User: The target is RNA 2',3'-cyclic phosphodiesterase from Rhodobacterales: MRAFLAIALSDAAIAALSRLQAGLPLGRPVAPENLHLTLAFLGDQPEEALEALHEELERLAVKPFTLHFTGLGRFGAAKPRLIFADVAPDPALLKLREDILRALRRAGLSAPKERFHPHVTLARLGGNAGSGREAEVLQGFFERFGDTLLPEVPVTCFGLYRSVLHPKGARYDRLADYGAAAI

My starting design is a 68-residue minibinder: MSALDEIREFFEENGADSLKSLLVFRRMKEAGMSQDEIEDEIEEAAEENGNENLEFVLLFLLEEVFAE

Computed backbone of the complex, before any changes:
Amino acid sequence: MRAFLAIALSDAAIAALSRLQAGLPLGRPVAPENLHLTLAFLGDQPEEALEALHEELERLAVKPFTLHFTGLGRFGAAKPRLIFADVAPDPALLKLREDILRALRRAGLSAPKERFHPHVTLARLGGNAGSGREAEVLQGFFERFGDTLLPEVPVTCFGLYRSVLHPKGARYDRLADYGAAAI
Amino acid sequence: MSALDEIREFFEENGADSLKSLLVFRRMKEAGMSQDEIEDEIEEAAEENGNENLEFVLLFLLEEVFAE
Repeated sequence: MRAFLAIALSDAAIAALSRLQAGLPLGRPVAPENLHLTLAFLGDQPEEALEALHEELERLAVKPFTLHFTGLGRFGAAKPRLIFADVAPDPALLKLREDILRALRRAGLSAPKERFHPHVTLARLGGNAGSGREAEVLQGFFERFGDTLLPEVPVTCFGLYRSVLHPKGARYDRLADYGAAAI
Repeated sequence: MSALDEIREFFEENGADSLKSLLVFRRMKEAGMSQDEIEDEIEEAAEENGNENLEFVLLFLLEEVFAE
């Protein structure tokens, strides 16, 4: 089962990001219900490994905090690849990431090796993005929307998700939630 | 080892040490690969594997190499 840990966005943030996506009439936008901030990608894991991880994650004390978007960005040289919203690596977010890495190790799972670069992917762009017309559209998008202020995201929990690859796009199933000052 | 093989290894290992990734990308640049060619390989490996977060990190590091 391919799995990852992520923060779901507030309705206000999804609405604001969806409005940005609507201003970009090229590429493959991430479906609004799939917008998220990945905390850790787990890869393919047997159910027993995910059960062991679940027990560790239920022990985490998730203190409420706020995500702050820091701007829009893009990757790609001649061919644009990704459009994303950057997220500030605030101390509370970094602490949650570190607590998750410890939980992974306690459950006997490999922790991700890469540095944490918190972001929300908005769209994946096709190989033709970088021709004259697509490049002009993309430049126009950033001129109009590049300085858009995005709402803060209150965070009280994070989730375990299953990812299923489909020809028409990935589908994410939320398997569990952790935190929420649960009473 | 080909560029695709080295990039696929990052995804198979579920991550890449940043220093190792920068050294690999610098070697590819010195061998004459364009930024676009390396990005094509990253995108292909990410679509096969599904680790979109690693794809983001590798693209981030690659931009640093080509900005040098």

Where does it sit?

Advisor: Binder helix 4 lies against target strand residues F75, L82, F84 and H119. Acidic side chains on helix 3 face target K79 and R81, while the binder's loops reach target F41. All structures here, and all verdicts on binding, are computed rather than measured.

User: Summarise what E13P, E39S and L59I together do to binding.

Advisor: Predicted binding drops sharply. On helix 1, P13 trades a salt bridge with target K113 for contact with D44. S39 still touches target R81 but loses the salt bridge and the hydrogen bond to A77's backbone. I59 stays against target F75 and L82, so lost polar contacts may be the cause. The start remains the running best.

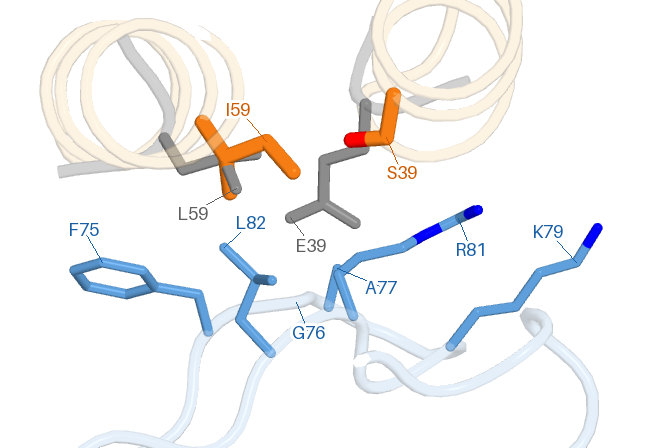
E39S and L59I near target F75, A77, R81 and L82, with old side chains gray, new ones orange and target residues blue. Throughout, dashed lines are the polar contacts of just the one model drawn; the text follows the consensus of the predictions, so the two can differ.

User: True or false: Q35F, N53R and V57A strengthen binding.

Advisor: False; predicted binding is far weaker. Q35 rested on target A77, N53 on target T38, and V57 on target E114 and H117. The variant cannot be placed reliably, so no new contacts explain the loss.

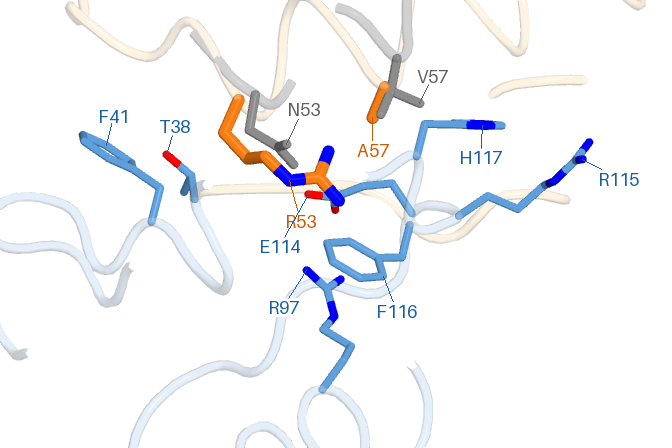
N53R and V57A near target T38, E114 and H117.

User: I need a binder at least as good as the running best. Does E39D with D40E clear that bar?

Advisor: No, it is predicted to fall short. Both helix 3 swaps preserve charge, yet their salt bridges to target K79 and R81 disappear, as does binder D36's to R81. Side-chain length apparently matters here too.

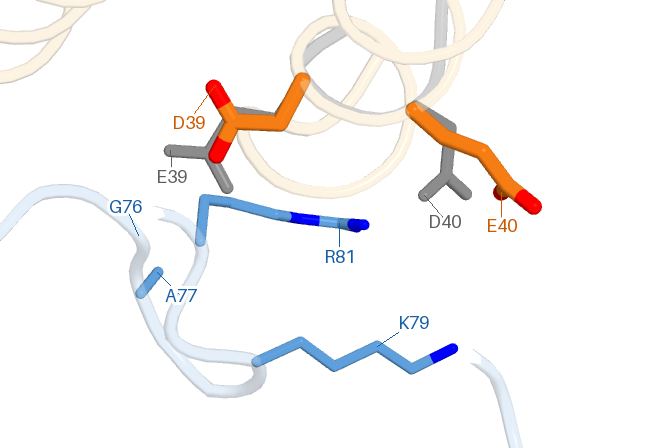
E39D and D40E near target K79 and R81.

User: Is binding diminished by D17P, F56Y and E63D?

Advisor: No, it is predicted to improve, making this the running best. On helix 4, Y56 keeps the ring contacts with target F75, F84, H117 and H119, and its hydroxyl allows a hydrogen bond to D86. Loop residue P17 settles against target K113, and D63 still touches target F75. The new bond plausibly helps, though no swap is isolated.

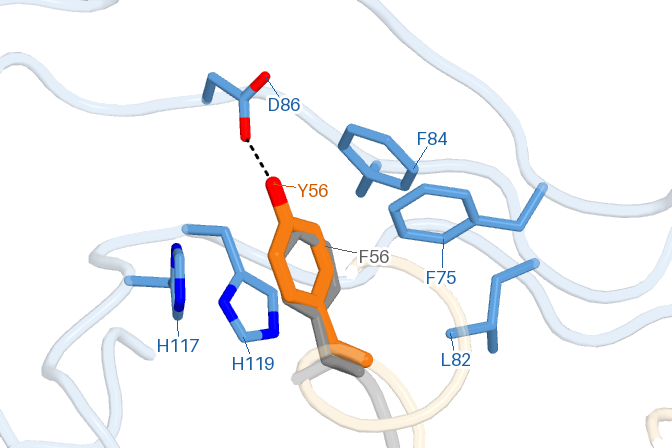
F56Y among target F75, F84, D86, H117 and H119.

User: What's the binding outcome of A16L, Y56F and L59I?

Advisor: A large predicted reduction. L16's backbone bonds to target E114, but F56 cannot hydrogen-bond to target D86, and I59 loses target L82. This fits a useful hydroxyl at 56, although isoleucine at 59 may also be costly.

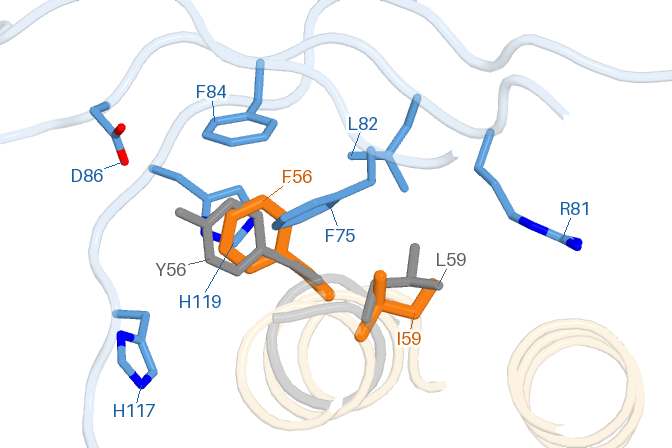
Y56F and L59I near target F75, L82 and D86.

User: Summarise the effect of E48I, N49W and E55S.

Advisor: Much weaker binding is predicted. Binder position 48 still grazes target L165, and 49 keeps its backbone bond to target R2. The short S55 loses target L82 and the salt bridge to R124, as binder E47 also loses its R124 bridge. Leaving that arginine without these acids probably hurts.

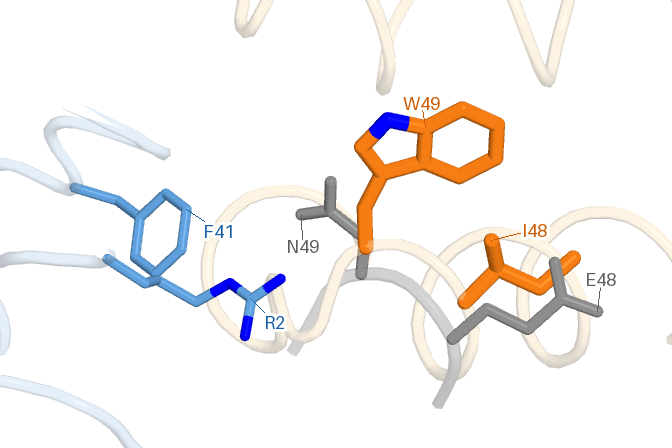
N49W and E48I near target R2 and F41.

User: True or false: S18D, A46Y and F60R strengthen binding.

Advisor: True, predicted binding improves, and this becomes the running best. D18 on helix 2 hydrogen-bonds to target R115's backbone. Y46 lies against target R124 and bonds to it, where alanine hardly reached. R60 retains contact with target F75 and H117 and adds a hydrogen bond to the latter. Any of these could contribute.

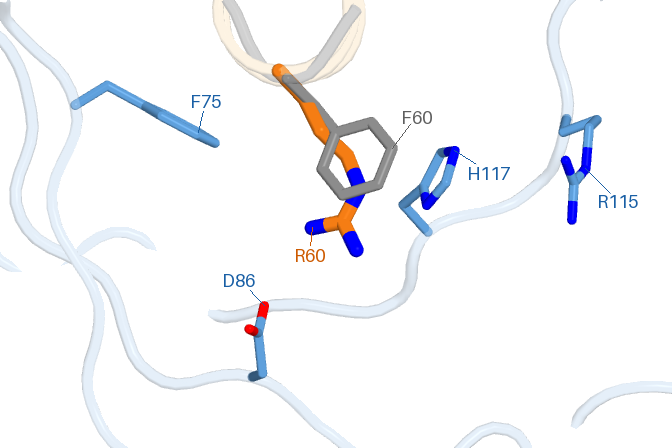
F60R near target F75 and H117.

User: Does the D18E, E52N, L54R variant at least match the running best?

Advisor: No, it falls far short in the prediction. E18 loses the bond to target R115. N52 on helix 4 bonds to target R124 instead of H119 and T121. R54 gains a salt bridge with target E114, apparently too little compensation.

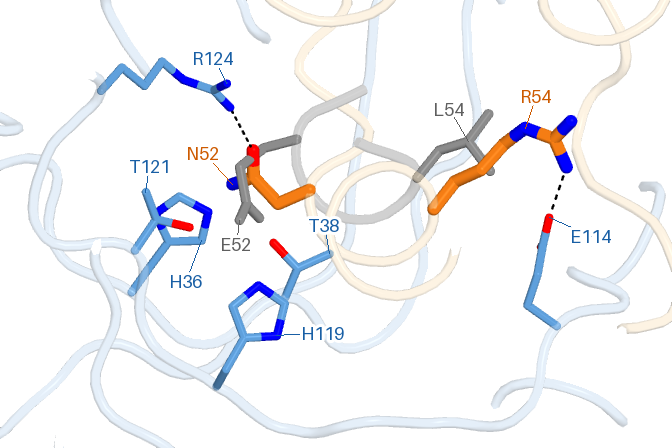
E52N and L54R near target E114, H119, T121 and R124.

User: Is binding diminished with N51V and E52H?

Advisor: Yes, predicted binding is greatly diminished. The swaps replace a loop asparagine touching target F41 and the glutamate bonded to target H119 and T121. No dependable arrangement emerges, so the new contacts are unknown.

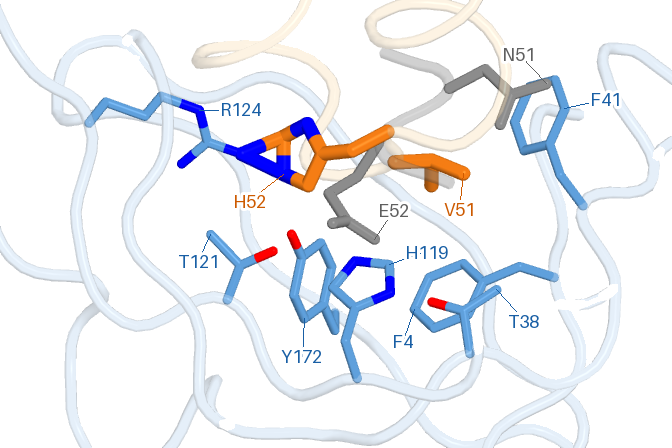
E52H and N51V near target F41, H119 and T121.

User: What comes of E43K, Y46H and N51I?

Advisor: A steep predicted decline. E43 paired with target R81, Y46 with target R124, and N51 touched target F41. Lysine might be repelled by those arginines, but the variant's placement is too uncertain to tell.

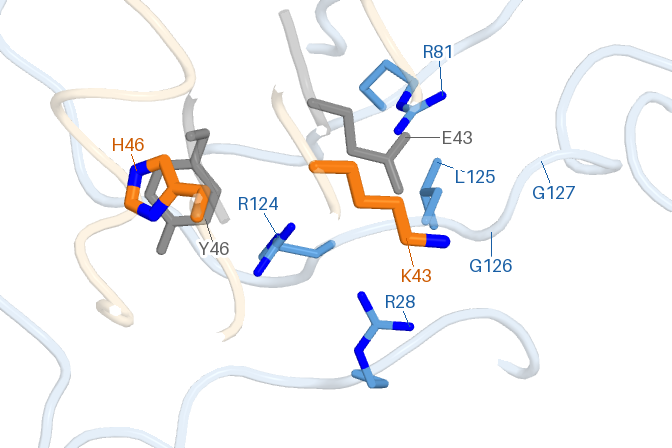
E43K and Y46H near target R81 and R124.

User: Sum up the consequence of M28W, E47A and N49Y.

Advisor: Predicted binding is essentially unaltered, and the running best stays. Binder position 28 makes no lasting contact either way, and Y49 keeps the backbone bond to target R2. A47 gives up a salt bridge with target R28, suggesting that pairing is dispensable.

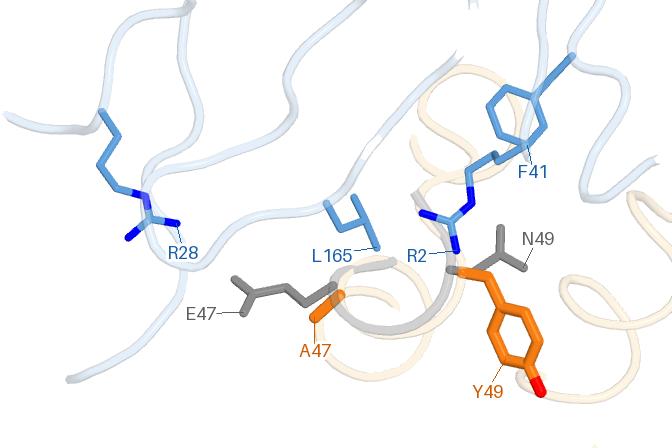
N49Y and E47A near target R2, R28 and L165.

User: True or false: P17A, E47D and N51L tighten binding.

Advisor: False; modelled binding gets much weaker. D47 bridges target R28 and R124, but A17 leaves target K113 and L51 leaves target F41. The binder shifts, and its N14 also loses hold of F41. These loops may help set its position.

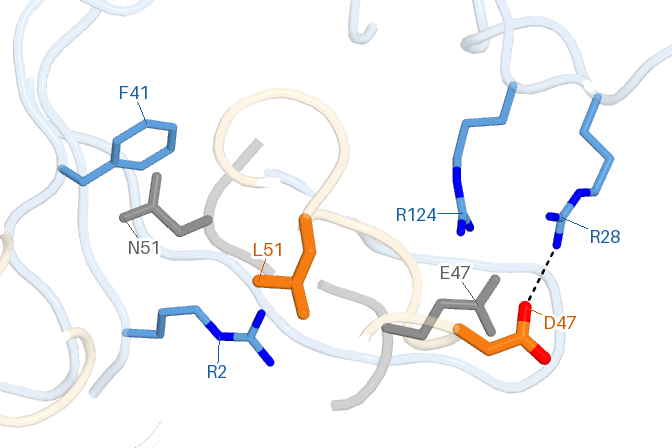
E47D and N51L near target R28, F41 and R124.

User: Is the N14H, Y46E, L59Y variant at least as good as the running best?

Advisor: No, it is predicted to be far worse. H14 only brushes target F41, losing asparagine's hydrogen bond to that backbone. E46 replaces ring packing against target R124 with a salt bridge. The bulkier Y59 adds contact with target R81, while binder E52 loses its bond to target T121. The losses seem to outweigh the gains.

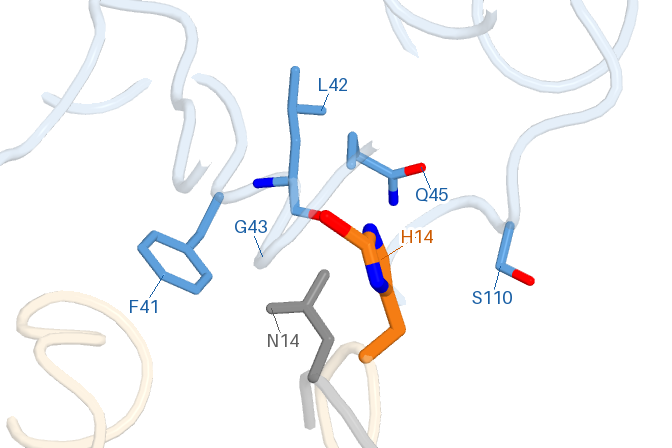
N14H near target F41, L42, G43 and S110.

User: Do Y46K, E47Y and N53R diminish binding?

Advisor: Yes, severely, by the prediction. Y46 engaged target R124, E47 target R28, and N53 target T38 and E114. Added positive charge may suit this arginine-rich surface poorly, but there is no trustworthy model of the complex to confirm it.

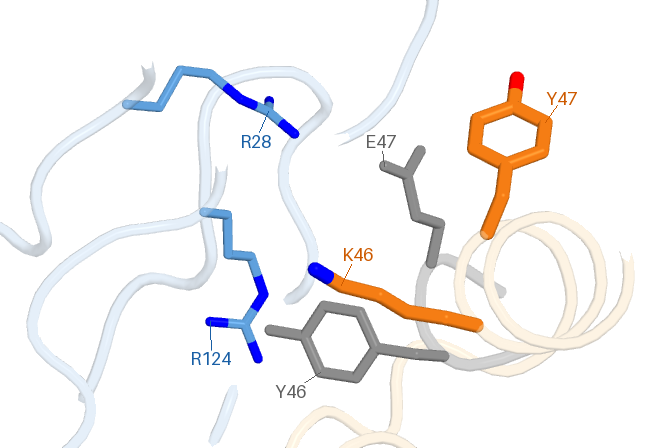
E47Y and Y46K near target R28 and R124, with the variant laid onto the earlier design's pose.

User: What's the outcome of E43M with V57S?

Advisor: A predicted improvement, giving a new running best. M43 exchanges a salt bridge to target R81 for packing against both R81 and R124; methionine's flexible chain may suit their hydrocarbon stems. S57 still touches target E114. Nearby, binder E52 gains a hydrogen bond to target H36, and N53 to target T38's backbone. Either swap could be responsible.

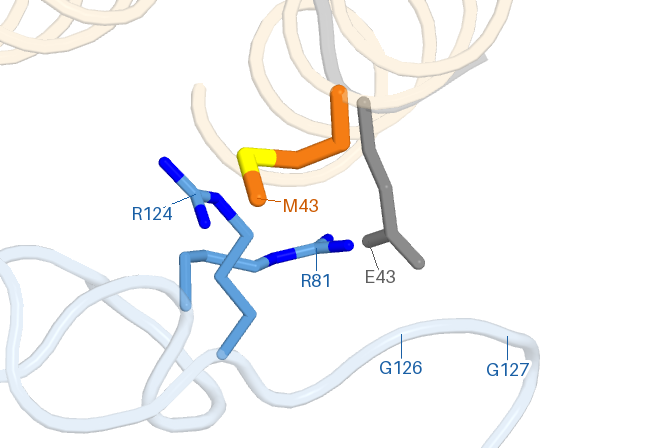
E43M near target R81 and R124.

User: Summarise the effect of Q35R with E47A.

Advisor: Greatly reduced binding is expected. Q35 touched target A77, while E47 only skimmed target R28 and L165. The new contacts cannot be established, but E47A was tolerated in an earlier combination, making Q35R the likelier cause.

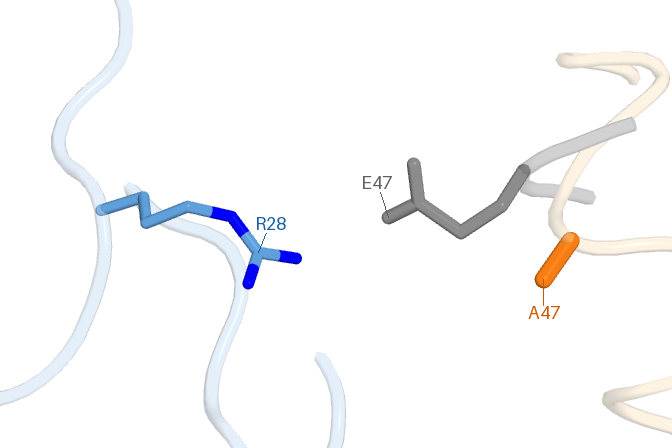
E47A near target R28.

User: True or false: A16T and E39D strengthen binding.

Advisor: False; predicted binding is essentially unchanged, so neither is kept. T16 preserves the backbone bond to target E114. D39 loses the bond to target A77 and the bridge to R81, perhaps offset by new hydrogen bonds from binder D36 and E52 to target K79 and Y172, respectively.

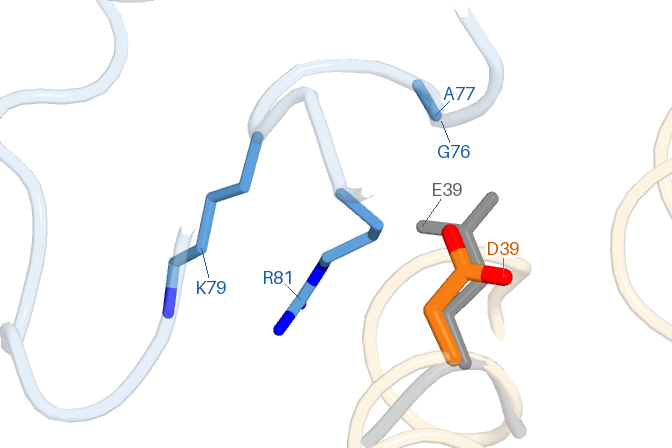
E39D near target G76, A77 and R81.

User: Which design is best overall?

Advisor: The one carrying D17P, S18D, E43M, A46Y, F56Y, V57S, F60R and E63D, predicted to bind far better than the start: MSALDEIREFFEENGAPDLKSLLVFRRMKEAGMSQDEIEDEIMEAYEENGNENLEYSLLRLLDEVFAE

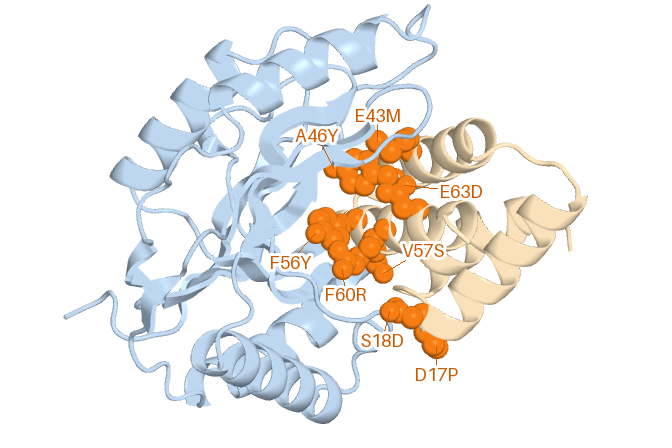
The final complex, with the target pale blue, the binder pale orange and side chains that differ from the start as orange spheres.

User: What does this target want from a binder?

Advisor: The predictions favor side chains that combine packing with hydrogen bonding, although grouped swaps leave individual roles inferred. On helix 4, that means tyrosine at 56, lying among the target's aromatic rings and reaching D86, with L59 and R60 covering target F75. Binder E52 bonds to target H36 and T121, N53 to target T38, and E55 pairs with target R124.

On helix 3, they favor acids at 36, 39 and 40 around target R81, with methionine at 43 and tyrosine at 46 against target R124. Elsewhere they favor asparagines at 14 and 51 beside target F41, proline at 17 against target K113, and aspartate at 18 for target R115's backbone.

They argue against replacing binder Q35, N51 or E52, putting isoleucine at 59, or placing positive charge at 43, 46 or 53, since every variant doing so is predicted to bind far worse.